# Reshaping a minibinder for an IPExxxVDY family protein from Mesonia

The site on this Mesonia protein, a member of the IPExxxVDY family, posed a mixed chemical problem. Its N-terminal stretch offered backbone groups and aliphatic side chains, while nearby segments set hydrophobic residues among acidic ones. A binder had to cover nonpolar surface without stranding charges or hydrogen-bonding groups away from water.

Target sequence, possibly one domain of the protein: MAVNKLVLDSLVEDDFTLIAIHCSAEVYKVVFNINKLLGLSLKREPTDVDYNYPEGLAFYELYKYYNQSEGCDYYIVSNKCKVKALHLQSNGSLFKNETKRITNLVPEFKNVDCFLKIENTNQVVITKELLQDINKIKEIVTAYQIEVTQIKSIENLIFS

Starting binder, 92 residues: SFRPRLDRILKIATFMLTRKMDKEGIEDISFVQALKEIFKEAEVQMEKRGVDDKKAEQFKKLAQKYIDAAKENADKMTLAGVFESILDYFSQ

The two are predicted to dock like this:
Amino acid sequence: MAVNKLVLDSLVEDDFTLIAIHCSAEVYKVVFNINKLLGLSLKREPTDVDYNYPEGLAFYELYKYYNQSEGCDYYIVSNKCKVKALHLQSNGSLFKNETKRITNLVPEFKNVDCFLKIENTNQVVITKELLQDINKIKEIVTAYQIEVTQIKSIENLIFS
Amino acid sequence: SFRPRLDRILKIATFMLTRKMDKEGIEDISFVQALKEIFKEAEVQMEKRGVDDKKAEQFKKLAQKYIDAAKENADKMTLAGVFESILDYFSQ
Repeated sequence: MAVNKLVLDSLVEDDFTLIAIHCSAEVYKVVFNINKLLGLSLKREPTDVDYNYPEGLAFYELYKYYNQSEGCDYYIVSNKCKVKALHLQSNGSLFKNETKRITNLVPEFKNVDCFLKIENTNQVVITKELLQDINKIKEIVTAYQIEVTQIKSIENLIFS
Repeated sequence: SFRPRLDRILKIATFMLTRKMDKEGIEDISFVQALKEIFKEAEVQMEKRGVDDKKAEQFKKLAQKYIDAAKENADKMTLAGVFESILDYFSQ
């Protein structure tokens, strides 16, 4: 028995809009201001996005809001997590100078602080006006749309 | 509960299969092969995400049971049904 790709596609959401955000403040402050600006109620999810690195587990904060009138899911996710890093000393010994390393949920975008993800593309069109409004937020240095087809680590942006 | 993490892992694994099929120009895959590909990728994702060994072993055994059942009963099964049955196992 064969499974058609359309059946597989129906089991996952693979059509979304992604906005990269560079910010000077903690992600929760960015969330607060985006909620205020856009009339959303993004709330911290009890399950962070986790990833197992050689240095240890990283947890990326995730905020979610379902807009019932639009039928859209909104997410803000951190792209940075500080983890302890171990490195070899000049004598080859392990377990010497511990340093904090920044891990990225999407490694190809190391400088991005967080992402705004909008699902159900039939309802949401990212407009120049929307990006302009987001860029007016004091804590946001810059925000811009990313073409999702160019993301290698896109599986890390699939949330339940 | 492990159910929400596993649900996400199965969605990621399914998404990765759809991406592979797109790249290879494949529109159809056998039901048994789809299960094999999805469950293999789910195990990879479990390791990447630090799922504890006991839960990973339980999943592996359960996944193999559904693969084996699909070899003889694929016409009576759906991916959604198999996923829900596995998720229900971890809801207890």

All structures and binding effects here were model predictions, and experiments might show otherwise. Each trial was made from the running best and compared with it. Residues belong to the binder unless labelled as the target's.

## Trial 1: I12→N

I12, in helix 1, rested against target E155 and I158. Replacing it with asparagine was predicted to be harmless but no improvement, so the starting design remained the running best.

N12 only grazed these residues, while R8 gained hydrogen bonds to the backbone of target T47 and F159. Those gains may have offset the lost packing.

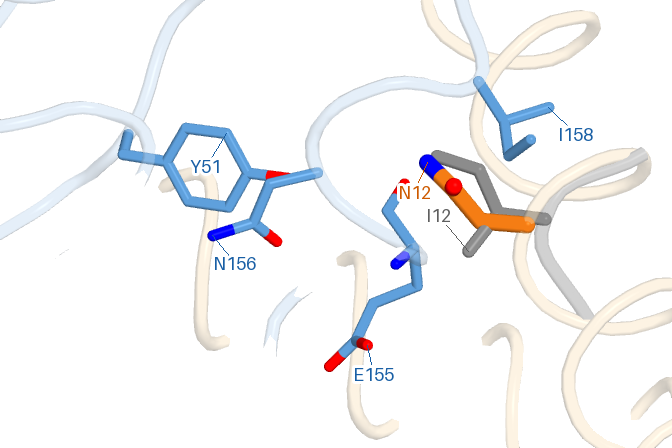
I12→N is shown near target Y51, E155, N156 and I158, with the old side chain gray, the new one orange and target residues blue. Here and below, any dashes link polar atoms that lie close in one sampled model; some don't hold up in repeat predictions, and the text doesn't count them.

## Trial 2: I29→F

I29, in the loop after helix 1, formed a backbone hydrogen bond with target V3. The phenylalanine variant was predicted to bind better and became the running best.

The backbone bond persisted while its surroundings adjusted: M21 exchanged target L8 for target N4, D28 met target A2, and E27 and D28 lost hydrogen bonds. The larger side chain may have settled the loop differently, although its own contacts did not explain the gain.

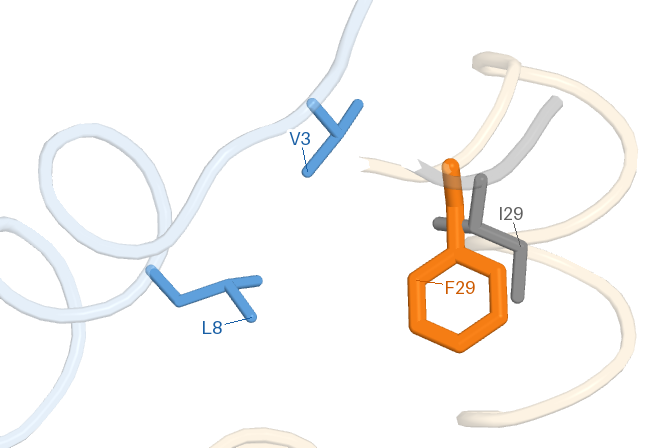
I29→F is shown with target V3 and L8.

## Trial 3: F29→V

Valine next replaced F29, whose backbone paired with target V3. This substitution was computed to be unfavorable, and F29 stayed.

V29 kept the backbone bond, but M21 returned from target N4 to target L8. Valine and isoleucine both branch close to the backbone and are smaller than phenylalanine, so size or shape probably mattered even where the direct contact used only main-chain atoms.

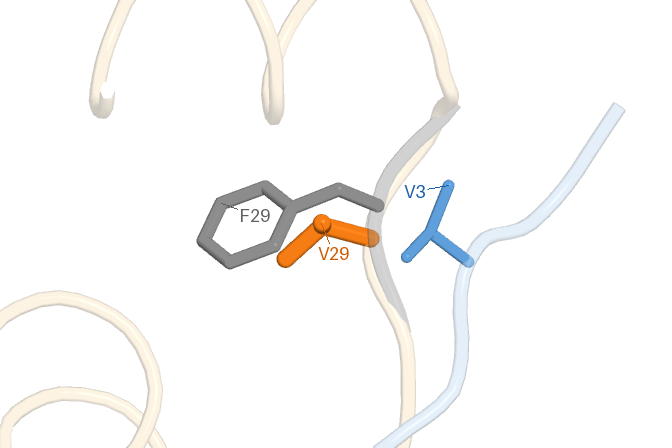
F29→V is shown beside target V3.

## Trial 4: F15→P + I38→V + L79→S

F15 in helix 1 lay against target V12, D14, I154 and I158. I38 in helix 2 brushed target L8, and L79 in helix 4 contacted target V3 and L11. The combination was predicted to be very harmful and was discarded.

The variant could not be placed reliably on the target. Proline lacks the amide hydrogen that a helix needs, and all three substitutions removed nonpolar bulk. Both fold and interface may have suffered, though the blame could not be divided.

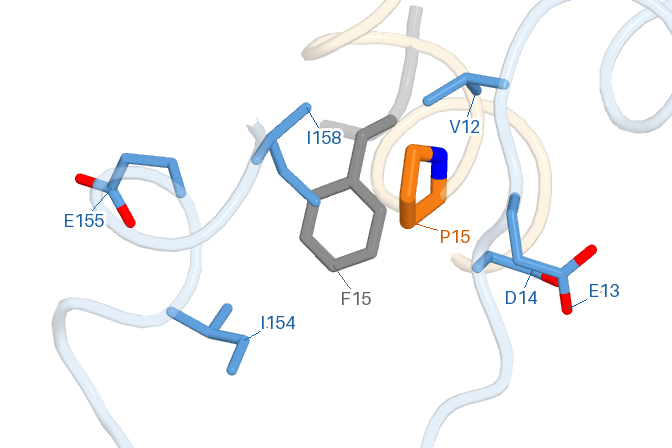
F15→P is shown with the variant laid onto the earlier design's pose, near target V12, D14, I154 and I158.

## Trial 5: T14→V + M16→L

In helix 1, T14 sat among target L8, L11 and V12, while M16 leaned on target E155. Together the substitutions were predicted to be helpful, and both entered the running best.

The new residues kept the same partners, and K11 gained contact with target V12. Valine resembles threonine with a methyl in place of the hydroxyl, which plausibly suited this aliphatic patch. Leucine may also have contributed, since neither was tested alone.

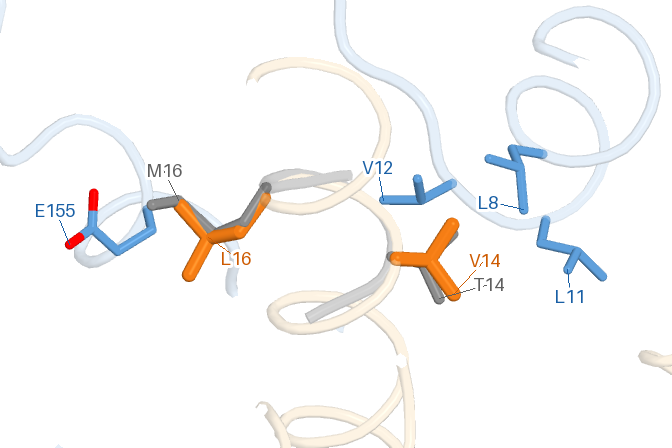
T14→V + M16→L is shown with target L8, L11, V12 and E155.

## Trial 6: V14→Y + D22→N + D28→S

V14 occupied the patch at target L8, L11 and V12. Farther along helix 1, D22 formed a salt bridge with target K5, and loop residue D28 touched target A2 and N4. This variant was predicted to bind far worse and was not kept.

The binder shifted: Y14 now met target L6, N22 met target L8, and S28 met target V7. Tyrosine may have been too large for the original fit, and losing the salt bridge could have helped the target's N-terminal segment slip.

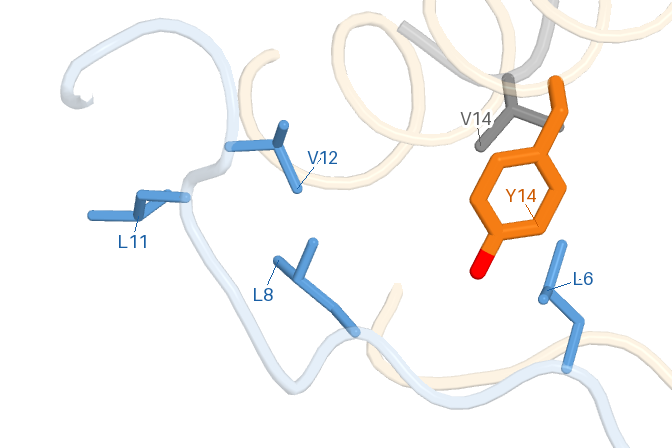
V14→Y is shown among target L6, L8, L11 and V12.

## Trial 7: L16→F

L16, which lay against target E155, became phenylalanine. The substitution was predicted to be harmful, leaving leucine in place.

F16 still reached target E155, but neighboring F15 lost contact with target V12. The rigid ring found no new partner and may have nudged F15 in a way that methionine and leucine did not.

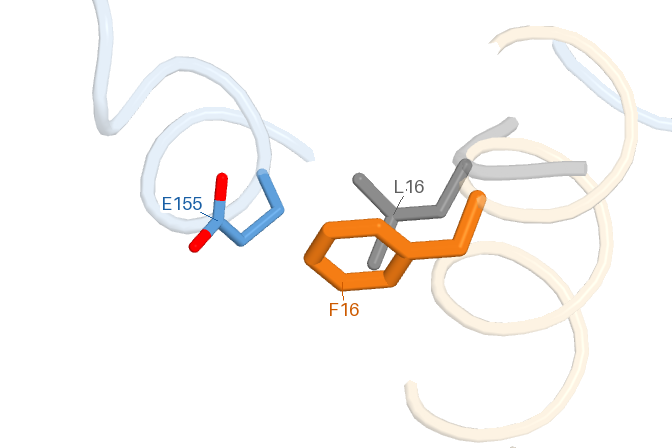
L16→F is shown next to target E155.

## Trial 8: D28→N + Q45→N + L62→V

D28 contacted target A2 and N4, whereas Q45 in helix 2 and L62 in helix 3 had no persistent target partner. The set was computed to be strongly unfavorable and was dropped.

N28 only skimmed the target's N-terminus, R49 lost a hydrogen bond to target N156, and N45 and V62 stayed off the interface. Looser loop contact may have mattered. So might weaker helices, because asparagine and valine favor them less than glutamine and leucine do.

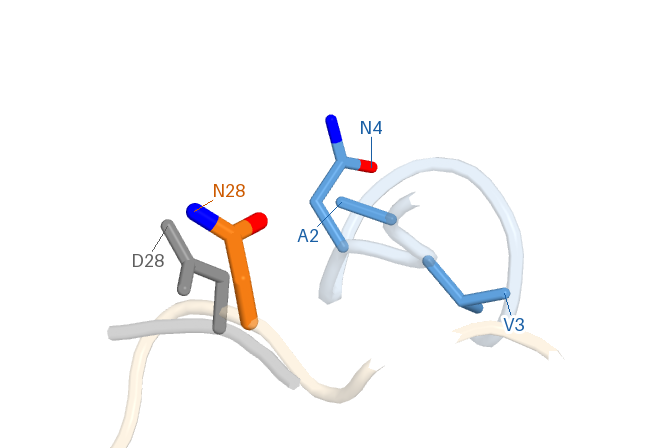
D28→N is shown with target A2, V3 and N4.

## Trial 9: K11→W + F15→K

In helix 1, K11 touched target V12 and S160, and F15 spanned target V12, D14, I154, E155 and I158. The resulting design was predicted to bind much worse, so the running best stood.

W11 reached target V12, D14 and I158, and K15 formed a salt bridge with target D14. An exposed ion pair competes with water and probably could not repay the loss of broad aromatic packing, although tryptophan may have carried its own cost.

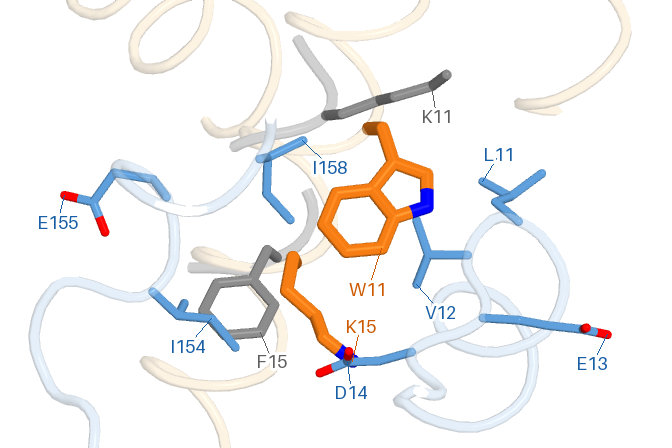
K11→W + F15→K is shown near target V12, D14, I154, E155 and I158.

## Trial 10: R8→M + S30→L

R8 in helix 1 donated hydrogen bonds to the backbone of target N156 and I158 and rested on target F159. Loop residue S30 made glancing contact with target M1. The pair was predicted to be harmful and was set aside.

M8 touched target F159 and S160 without those bonds, and L30 remained marginal. Methionine can mimic arginine's hydrocarbon stem but not its hydrogen-bonding tip, which may account for part of the loss.

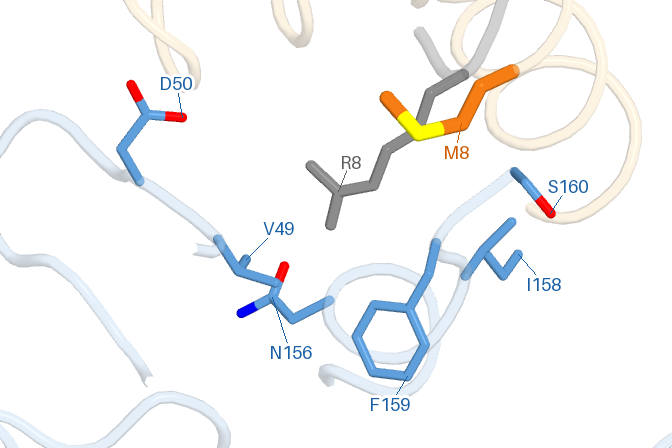
R8→M is shown with target residues including N156, I158, F159 and S160.

## Trial 11: T18→Y + F29→T

T18 in helix 1 contacted target L8, and F29 held its backbone bond to target V3. These substitutions were computed to be highly unfavorable, and neither was retained.

Y18 touched target K5 and L8, and T29 preserved the backbone bond, but M21 lost target N4. That echoed trial 3 and suggested again that a small branched residue suited position 29 poorly. Crowding by tyrosine could have added to the damage.

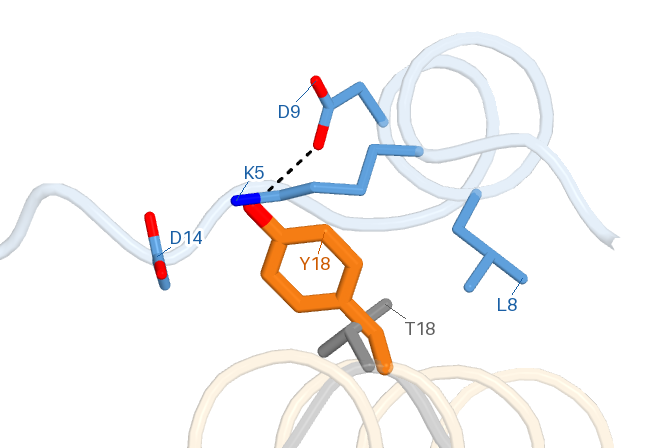
T18→Y is shown near target K5, L8, D9 and D14.

## Trial 12: R8→K + F31→Y + R49→F

R8 bonded to the target's C-terminal backbone. F31 in helix 2 paired with the backbone of target M1 and lay on target V3, while loop residue R49 hydrogen-bonded to target N156. The variant was predicted to bind worse and was not carried forward.

Y31 kept the old contacts, F49 traded its hydrogen bond for packing against target Y51, and K8 was left with only faint contacts. Together with trial 10, this hinted that position 8 benefited from arginine's branched array of donors, though neither trial isolated it.

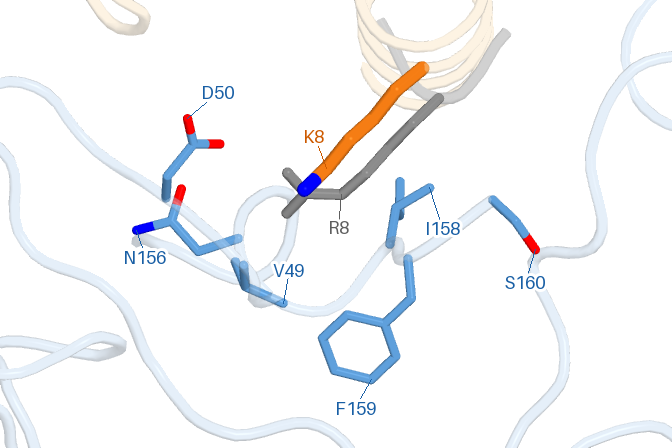
R8→K is shown with target residues including V49, N156, I158 and F159.

## Trial 13: E47→A + A74→P + F83→V

All three positions were peripheral: E47 in helix 2 grazed target N52, loop residue A74 grazed target M1, and F83 in helix 4 grazed target L11. The combination was computed to be unfavorable, and the running best was unchanged.

A47 stayed marginal, P74 and V83 had no lasting target contact, and L79 lost target V3. A constrained loop or reduced bulk in helix 4 may have disturbed the support for L79.

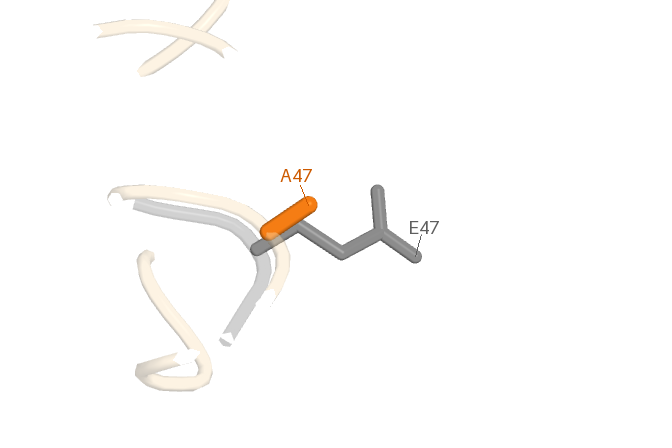
E47→A is shown with no target residue close enough to be drawn.

## Trial 14: T18→I + E47→K + G50→V

T18 lay against target L8, E47 brushed target N52, and loop residue G50 lightly touched target N52 and L57. This design was predicted to bind far better and became the running best.

I18 kept target L8, and K47 had no stable partner. V50 settled against target D50, L57 and F59 and made a backbone hydrogen bond to target D50, while R8 gained bonds to the backbone of target T47 and D48. Valine plausibly covered hydrophobic surface that glycine could not. Isoleucine may also have matched the target leucine better, and lysine the nearby acidic surface, so the credit belonged to the set.

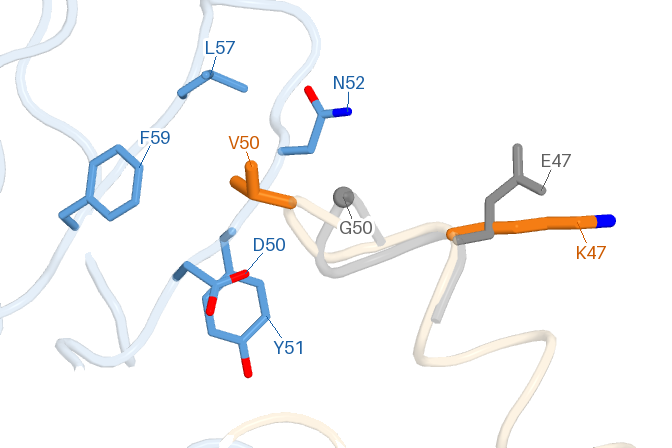
G50→V + E47→K is shown with target D50, Y51, N52, L57 and F59.

## Trial 15: F15→Q + E27→S

F15 bridged target V12, D14, I154, E155 and I158, while loop residue E27 skimmed target V3, N4 and K5. The substitutions were predicted to be harmful and were not adopted.

Q15 retained only target I158, S27 remained peripheral, and R8 lost its bonds to target T47 and D48. As in trials 4 and 9, removing the ring was a likely cause, though it was never the sole substitution.

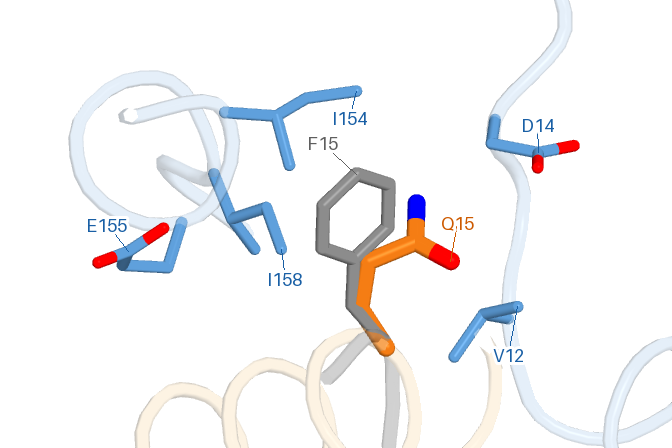
F15→Q is shown among target V12, D14, I154, E155 and I158.

## The final design and what the target favored

The best design overall came from trial 14 and carried T14→V + M16→L + T18→I + I29→F + E47→K + G50→V. It was predicted to bind far better than the start, with a confidently modelled interface.

Final sequence: SFRPRLDRILKIAVFLLIRKMDKEGIEDFSFVQALKEIFKEAEVQMKKRVVDDKKAEQFKKLAQKYIDAAKENADKMTLAGVFESILDYFSQ

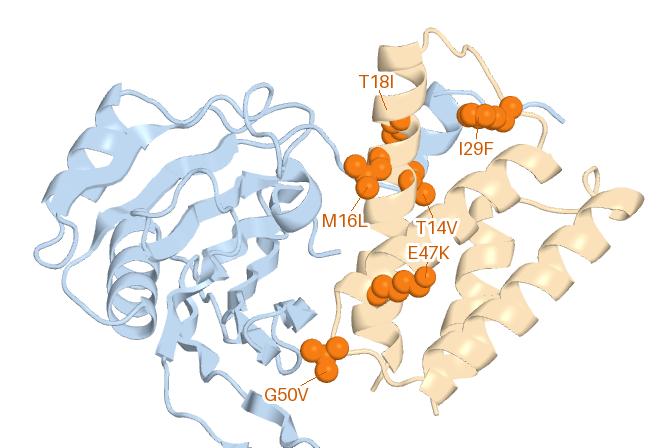
The whole final complex is shown with the target pale blue, the binder pale orange and side chains that differ from the start as orange spheres.

The predictions favored a largely nonpolar face on helix 1. Aliphatic V14, L17 and I18 gathered around target L8, L16 lay beside target E155, and aromatic F15 spanned target V12, I154 and I158. Polar anchors flanked this face, with R8 bonding to target backbone, R5 pairing with target D50, and D22 with target K5.

Elsewhere, the favored design held the target's N-terminus through the backbones of F29 and F31, supported by hydrophobic L79, and placed a compact valine at position 50 against target L57 and F59. Phenylalanine at 29 was the only gain traced to a single substitution.

The predictions disfavored valine at 29 and phenylalanine at 16. Less certainly, because the evidence came from combinations, they argued against tyrosine at 14 or 18, replacing R8 or F15, and substitutions likely to weaken the binder's helices, even away from the interface.